The surface covered by the binder is a largely helical, hydrophobic face of a BadM/Rrf2 family transcriptional regulator, together with nearby loops and several charged side chains. The binder is a 70-residue minibinder with two helices. All structures and changes in binding were computed rather than measured.

Target sequence: MRISTKGDYATRALQDLALHYDQGPIAIEKIAGRQGLPVRYLEQLLLTLKRAGFLLSKRGVNGGYSLAKPPARITLGEILRTVDGPIEAIYCVDEPQECAHGSDCVLRDVWSEVGRAVSAIVDHTTLQDLCDRTHQKASEPAPVEPAAASQAGS

Starting binder sequence: SKSRSDEELKKLIEEIYERVMRLMERAYEEYVKEHGGKGSEKFKKQYDKQKEFLKEIMEFLKKILIGDRN

Folding the sequences together gives this model.
């Protein structure tokens, strides 16, 4: 329906797990602490993400959450649709009965275009892409090398 | 690779936002004109909510992709 606190928090939680992908299960308190997220809210959110197949969980003292698949295989669009519903489901587009004005929707085509534009961005953005952008921001002032073009995709 | 810089991506997101806002405003004006200046309150509430949705999603995209927040 719309990007909510759920979408923001889910993305940040999954990005945290992606940044630590090879470290095994991570306790929810560590995810919450690093990302500044409320633990209680995150508990419900991670269960939703686990049911959707993004996460594995392990119980016990060394337990926590880990990604169920590599960060490069998880798109932002999948995350948002899982926690917020269809991105194209702006009131009138997917559920005309919810709109009550389905037949007078000169705006329906515009809302469809909004949904498509957003989807084009988020469906081509992976958790790996988010991690790569985070590392670039945390890195030293601009590597002077333009060699990124010669190592693209390695 | 087609990696965009943060500034290029921010500019793209803002251009999409401005373009879509203009389209939404024209479509709303067209609806009101087509209905003799009479819009239902429910239609106006939905239009206003959709404008807020667009703002929220553009801010979210900037936040997630660039990390820029105000």
């Amino acid at each position: 329906m719309r990007i909510s606190t759920k979408g923001d928090y889910a993305t940040r939680a999954l990005q945290d797990l992606a940044l630590h992908y090879d470290q095994g299960p991570i306790a929810i308190e560590k995810i919450a602490g690093r990302q500044g997220l409320p633990v209680r809210y995150l508990e419900q959110l991670l269960l939703t993400l686990k049911r959707a197949g993004f996460l594995l969980s392990k119980r016990g003292v060394n337990g926590g959450y880990s990604l169920a698949k590599p960060p490069a295989r998880i798109t932002l669009g999948e995350i948002l649709r899982t926690v917020d519903g269809p991105i194209e489901a702006i009131y009138c587009v997917d559920e005309p009965q919810e709109c009550a004005h389905g037949s007078d929707c000169v705006l329906r085509d515009v809302w469809s275009e909004v949904g498509r534009a957003v989807s084009a961005i988020v469906d081509h953005t992976t958790l790996q892409d988010l991690c790569d952008r985070t590392h670039q921001k945390a890195s030293e002032p601009a590597p002077v090398e333009p060699a990124a073009a010669s190592q693209a995709g390695s | 690779s087609k990696s965009r810089s943060d500034e290029e991506l921010k500019k793209l997101i803002e251009e999409i936002y401005e373009r879509v806002m203009r389209l939404m405003e024209r479509a709303y004006e067209e609806y009101v004109k087509e209905h003799g200046g009479k819009g239902s309150e429910k239609f106006k509430k939905q239009y206003d909510k959709q404008k807020e949705f667009l703002k929220e999603i553009m801010e979210f995209l900037k936040k997630i992709l660039i990390g820029d927040r105000n």

Each round mutated the incumbent, the best binder up to that point. Round 1 introduced Q50→H in helix 2. The starting design could not be placed reliably on the target, so the glutamine's contacts were unknown. When binding was modelled, the result was a large gain, and the variant became the incumbent. The histidine lay against target L107 and W111, suggesting that a flat ring suits this hydrophobic patch better than a flexible amide.

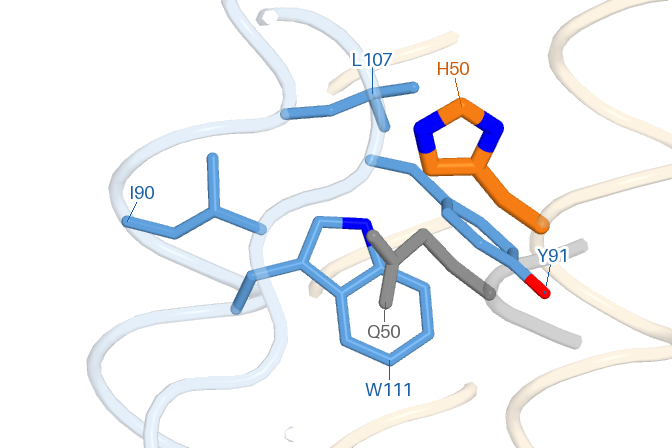
Q50→H with target I90, Y91, L107 and W111, showing the old side chain in gray, the new in orange and target residues in blue. Each close-up shows one of several predicted models, with close polar atoms joined by dashes; the description keeps to bonds found in a majority of the models.

Round 2 paired I16→E in helix 1 with F53→Y in helix 2. The isoleucine had touched target A117 and I121, and the phenylalanine target I3, Y91 and W111. Overall, predicted binding was essentially unaffected, and the incumbent stayed. The new residues gave up target I121 and Y91, but contacts formed elsewhere, including binder L54 with target V114, may have compensated.

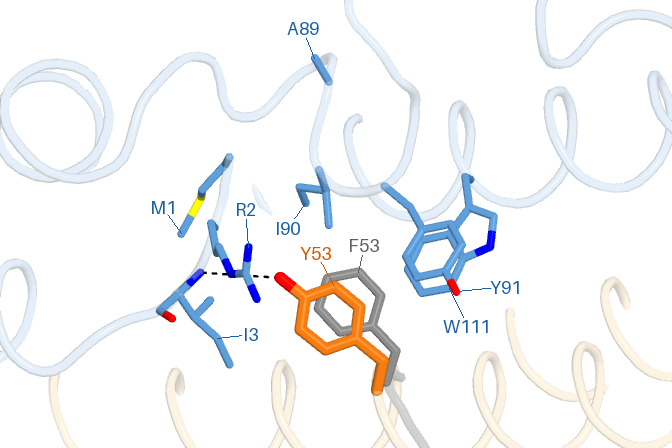
F53→Y with target I3, I90, Y91 and W111.

Round 3 combined V20→A in helix 1 with I66→L in helix 2. The valine had rested on target V114, while the isoleucine grazed target R133 and K137. Predicted affinity increased, and both mutations were kept. The alanine only brushed target V110 and V114, and the leucine target R133, but binder R19, L23 and F53 gained packing against target E113, V110 and I90, respectively. A smaller residue at position 20 may have let the helices settle differently, although neither mutation was tested alone.

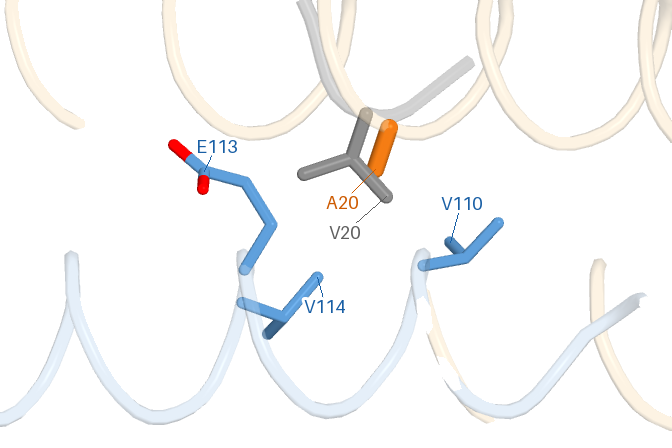
V20→A with target V110, E113 and V114.

Round 4 made L23→K in helix 1 and I64→V in helix 2. The leucine had contacted target V110 and E113, and the isoleucine target L76 and L80. Modelling of binding showed a gain over the incumbent, and both were carried forward. The lysine kept target V110 and formed a salt bridge with E113, while the valine made only glancing contacts. Lysine plausibly suits this boundary by offering both a hydrocarbon stem and a positive tip, but its contribution was not isolated.

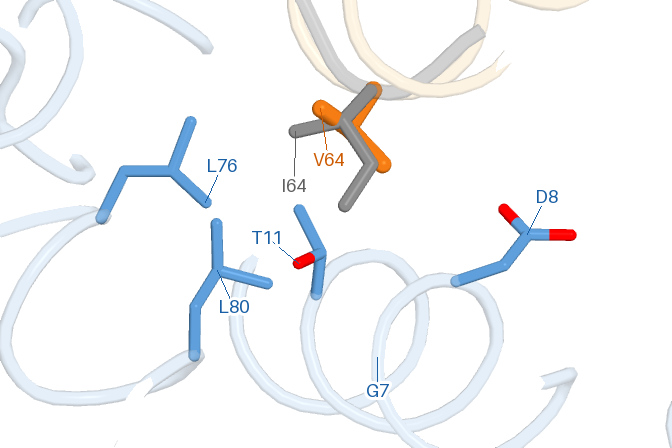
I64→V with target D8, T11, L76 and L80.

Round 5 tested A27→H in helix 1, where the alanine had lightly touched target V106 and L107. The net prediction was similar binding, and the mutation was not kept. The histidine packed against target L107, while binder K49 lost its salt bridge to target D94, changes that may have cancelled.

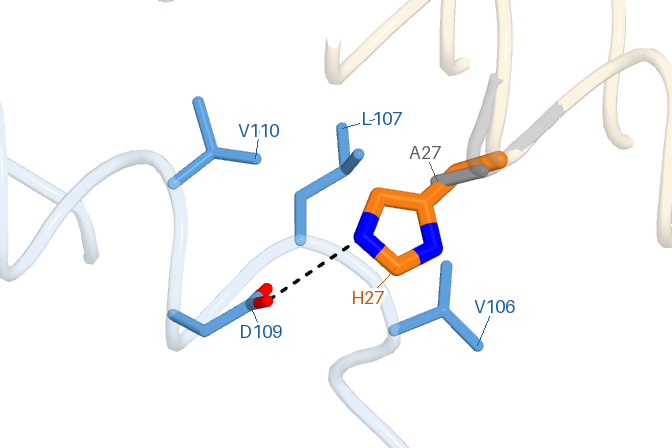
A27→H with target V106, L107 and V110.

Round 6 joined D6→E in helix 1 to Q46→H in helix 2. The aspartate had grazed target R133 and K137, and the glutamine had hydrogen-bonded to target S103. Computed affinity was maintained, and the incumbent stood. The glutamate remained marginal and the histidine bonded to target D94 instead, apparently an even exchange of polar partners.

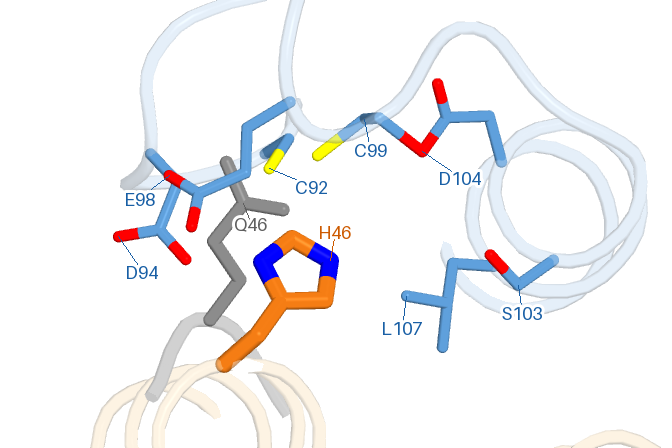
Q46→H with target D94, S103 and L107.

Round 7 introduced L12→Y in helix 1 and E56→P in helix 2. The leucine had lain against target I121, and the glutamate had just reached target I3. Modelled binding showed a large loss, and the pair was discarded. The tyrosine still met target I121 and the proline had no stable partner, while binder S3, M24 and F53 lost target D129, W111 and I3, respectively. Proline lacks the backbone amide hydrogen that a helix uses and probably disturbed helix 2, although the bulkier tyrosine may have contributed.

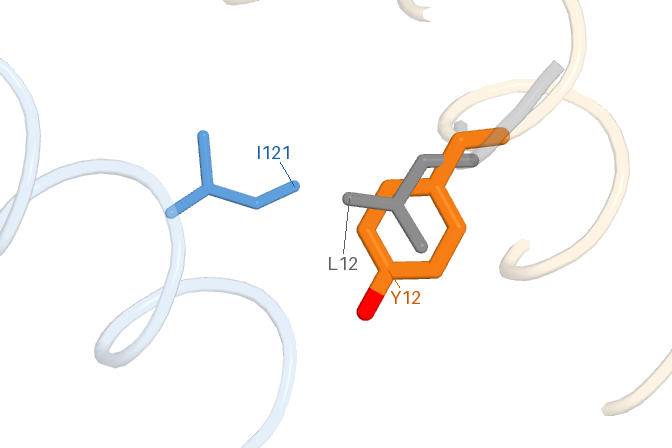
L12→Y with target I121.

Round 8 made F43→L and H50→A, both in helix 2. The phenylalanine had covered target S103 and V106, while the histidine contacted target L107 and W111 and, in this incumbent, hydrogen-bonded to the latter. The outcome was poorer predicted binding, so neither was retained. The leucine only skimmed target H101, and the alanine touched W111 without the hydrogen bond. Removal of the histidine is a likely cause given round 1, but both mutations shed contacts.

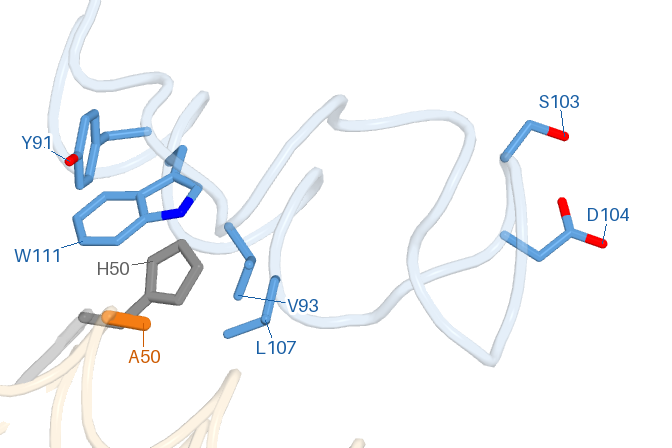
H50→A with target Y91, V93, L107 and W111.

Round 9 placed D6→S and A27→V in helix 1. The aspartate had been at the fringe of target R133 and K137, and the alanine at that of target V106 and L107. Expected affinity held level, leaving the incumbent in place. The serine stayed peripheral, and the valine packed against both hydrophobic neighbours. Binder R69 gained a salt bridge to target D8, but its approach to positively charged target R12 and the loss of the bridge to target D94 may have offset these gains.

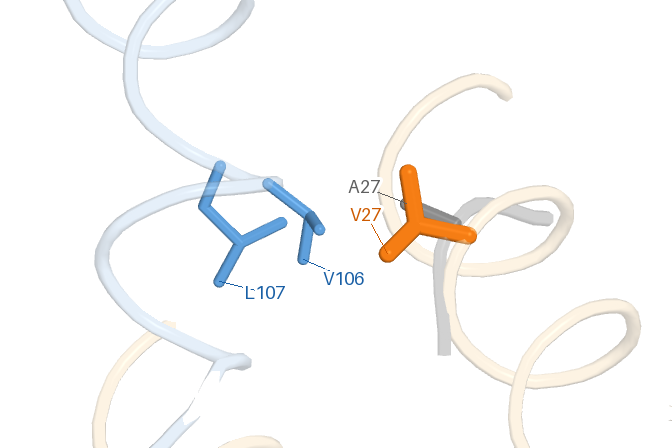
A27→V with target V106 and L107.

Round 10 combined Y31→S in helix 1 with L65→I in helix 2. The tyrosine had brushed target V106, and the leucine had sat against target L76, I121 and T125. Binding was computed to be on a par with the incumbent, which was retained. The serine had no lasting contact, and the isoleucine kept only target L76. New packing by binder Y47 and V64 may have made up the difference.

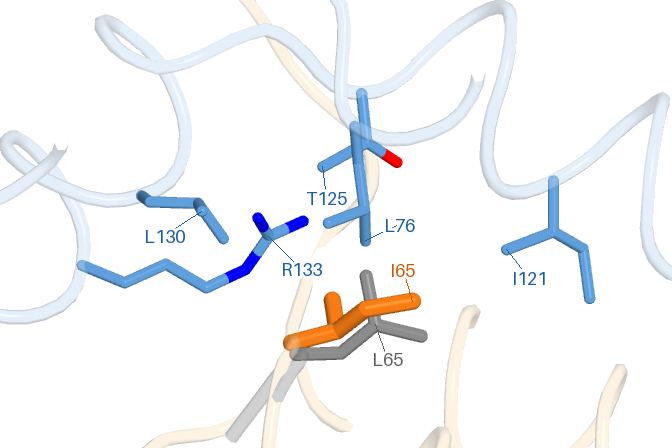
L65→I with target L76, I121 and T125.

Round 11 tested K63→L in helix 2, where the lysine had packed against target D8 and formed a salt bridge with it. On balance, predicted binding was unchanged, and the lysine stayed. The leucine touched target D8 without the charge pairing, suggesting that this bridge contributed little net stability.

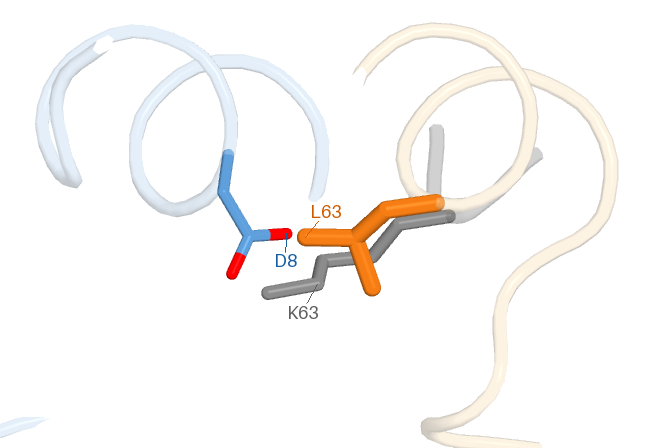
K63→L with target D8.

Round 12 examined F43→W in helix 2, replacing a ring that had rested on target S103 and V106. Modelled affinity remained about the same, and the mutation was set aside. The tryptophan lay on target A100 instead, and binder Y31 reached target H101, so the larger ring seems to have relocated the packing without improving it.

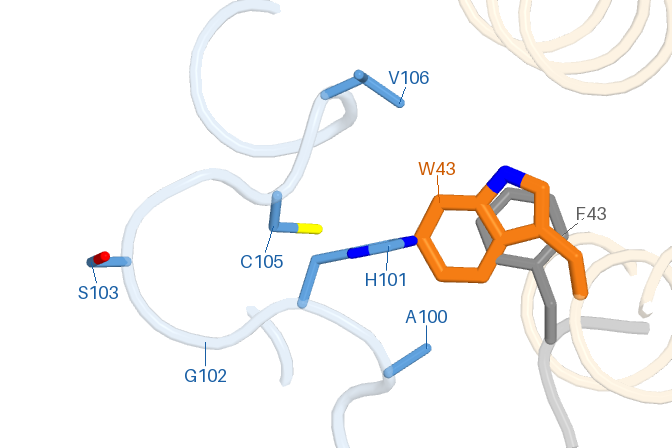
F43→W with target A100, H101, S103 and V106.

Round 13 made L9→F and Y31→A in helix 1. The leucine had grazed target I121 and R133, and the tyrosine target V106. The binding calculation returned parity, and neither was adopted. The phenylalanine engaged target I121 and R133 more fully, while the alanine had no consistent partner. The contacts did not explain why the added packing brought no benefit.

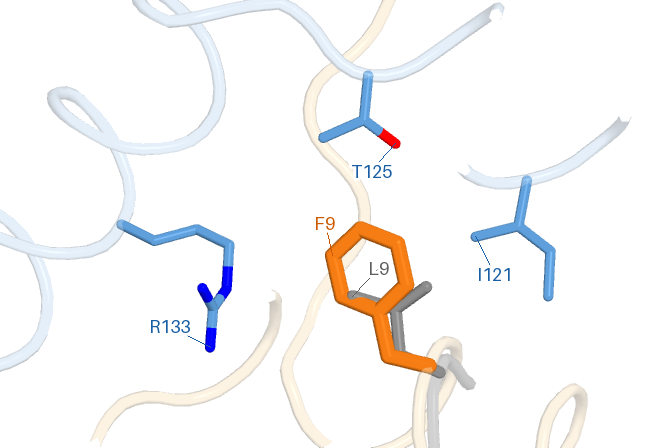
L9→F with target I121, T125 and R133.

Round 14 introduced L54→E in helix 2, where the leucine had lain against target W111 and V114. The result was much poorer predicted binding, and the leucine was kept. The glutamate retained only target V114, and the binder shifted, losing contacts with target I3, D94 and D129. The likely cause was the cost of burying a charge against a hydrophobic surface.

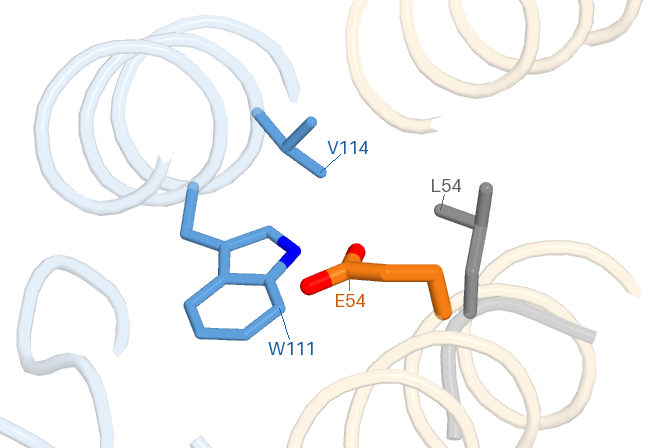
L54→E with target W111 and V114.

Round 15 paired E30→D in helix 1 with F53→M in helix 2. The glutamate had made no persistent contact, whereas the phenylalanine spanned target I3, I90, V93 and W111. Predicted affinity was maintained, and the incumbent stood. The aspartate was likewise unengaged, and the methionine kept only target W111. Hydrophobic cover of that tryptophan, shared by all three residues modelled at position 53, may be what matters there.

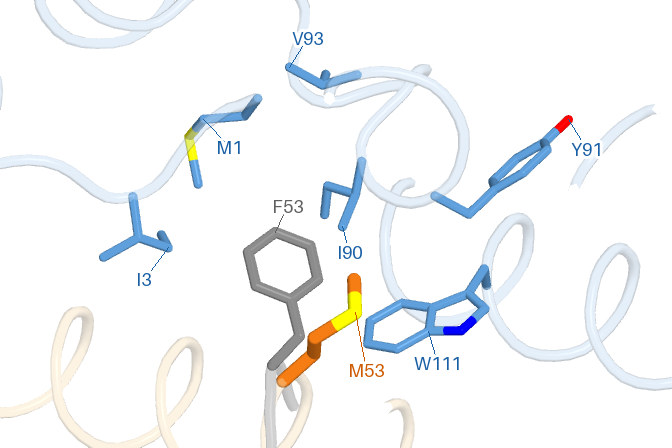
F53→M with target I3, I90, V93 and W111.

Round 16 tested K23→R in helix 1, where the lysine had touched target V110 and paired with target E113. Modelled binding roughly matched that of the incumbent, which was retained. The arginine preserved both interactions, suggesting that either long, positive side chain can serve.

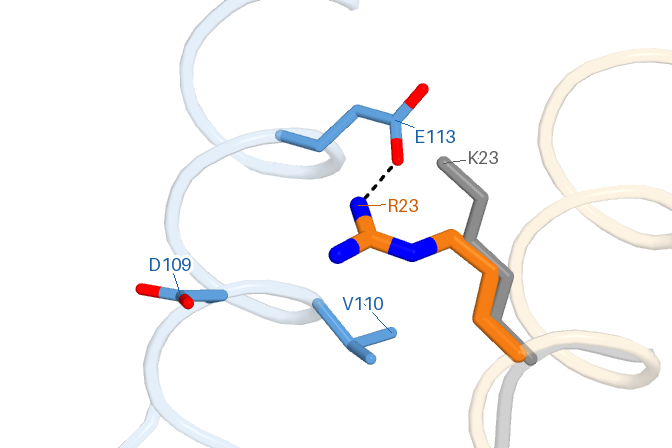
K23→R with target D109, V110 and E113.

The best design overall was the incumbent from round 4, which carried V20→A, L23→K, Q50→H, I64→V and I66→L. It had a confidently modelled interface and was predicted to bind far better than the starting design.

Final binder sequence: SKSRSDEELKKLIEEIYERAMRKMERAYEEYVKEHGGKGSEKFKKQYDKHKEFLKEIMEFLKKVLLGDRN

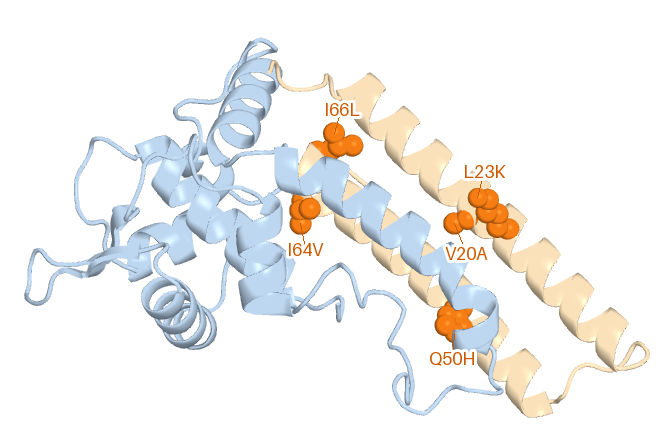
The final complex, with the target in pale blue, the binder in pale orange and side chains that differ from the start as orange spheres.

The predictions favor a binder that covers the hydrophobic patch around target L107, W111 and V114, with histidine at binder position 50, leucine at 54 and nonpolar support from M24, F53 and I57. Binder F60, L61 and L65 extend this packing toward target L80, V118 and L76. On helix 1, they favor a long, positive residue at 23 beside target E113, and possibly a small one at 20, although each arrived with a second mutation. Binder positions 43 and 53 accepted other large side chains, while extra bulk at 9 or 27 brought no predicted gain. The changes to avoid are a negative charge at 54 and, on the evidence of paired mutations, proline within helix 2 and removal of the histidine at 50.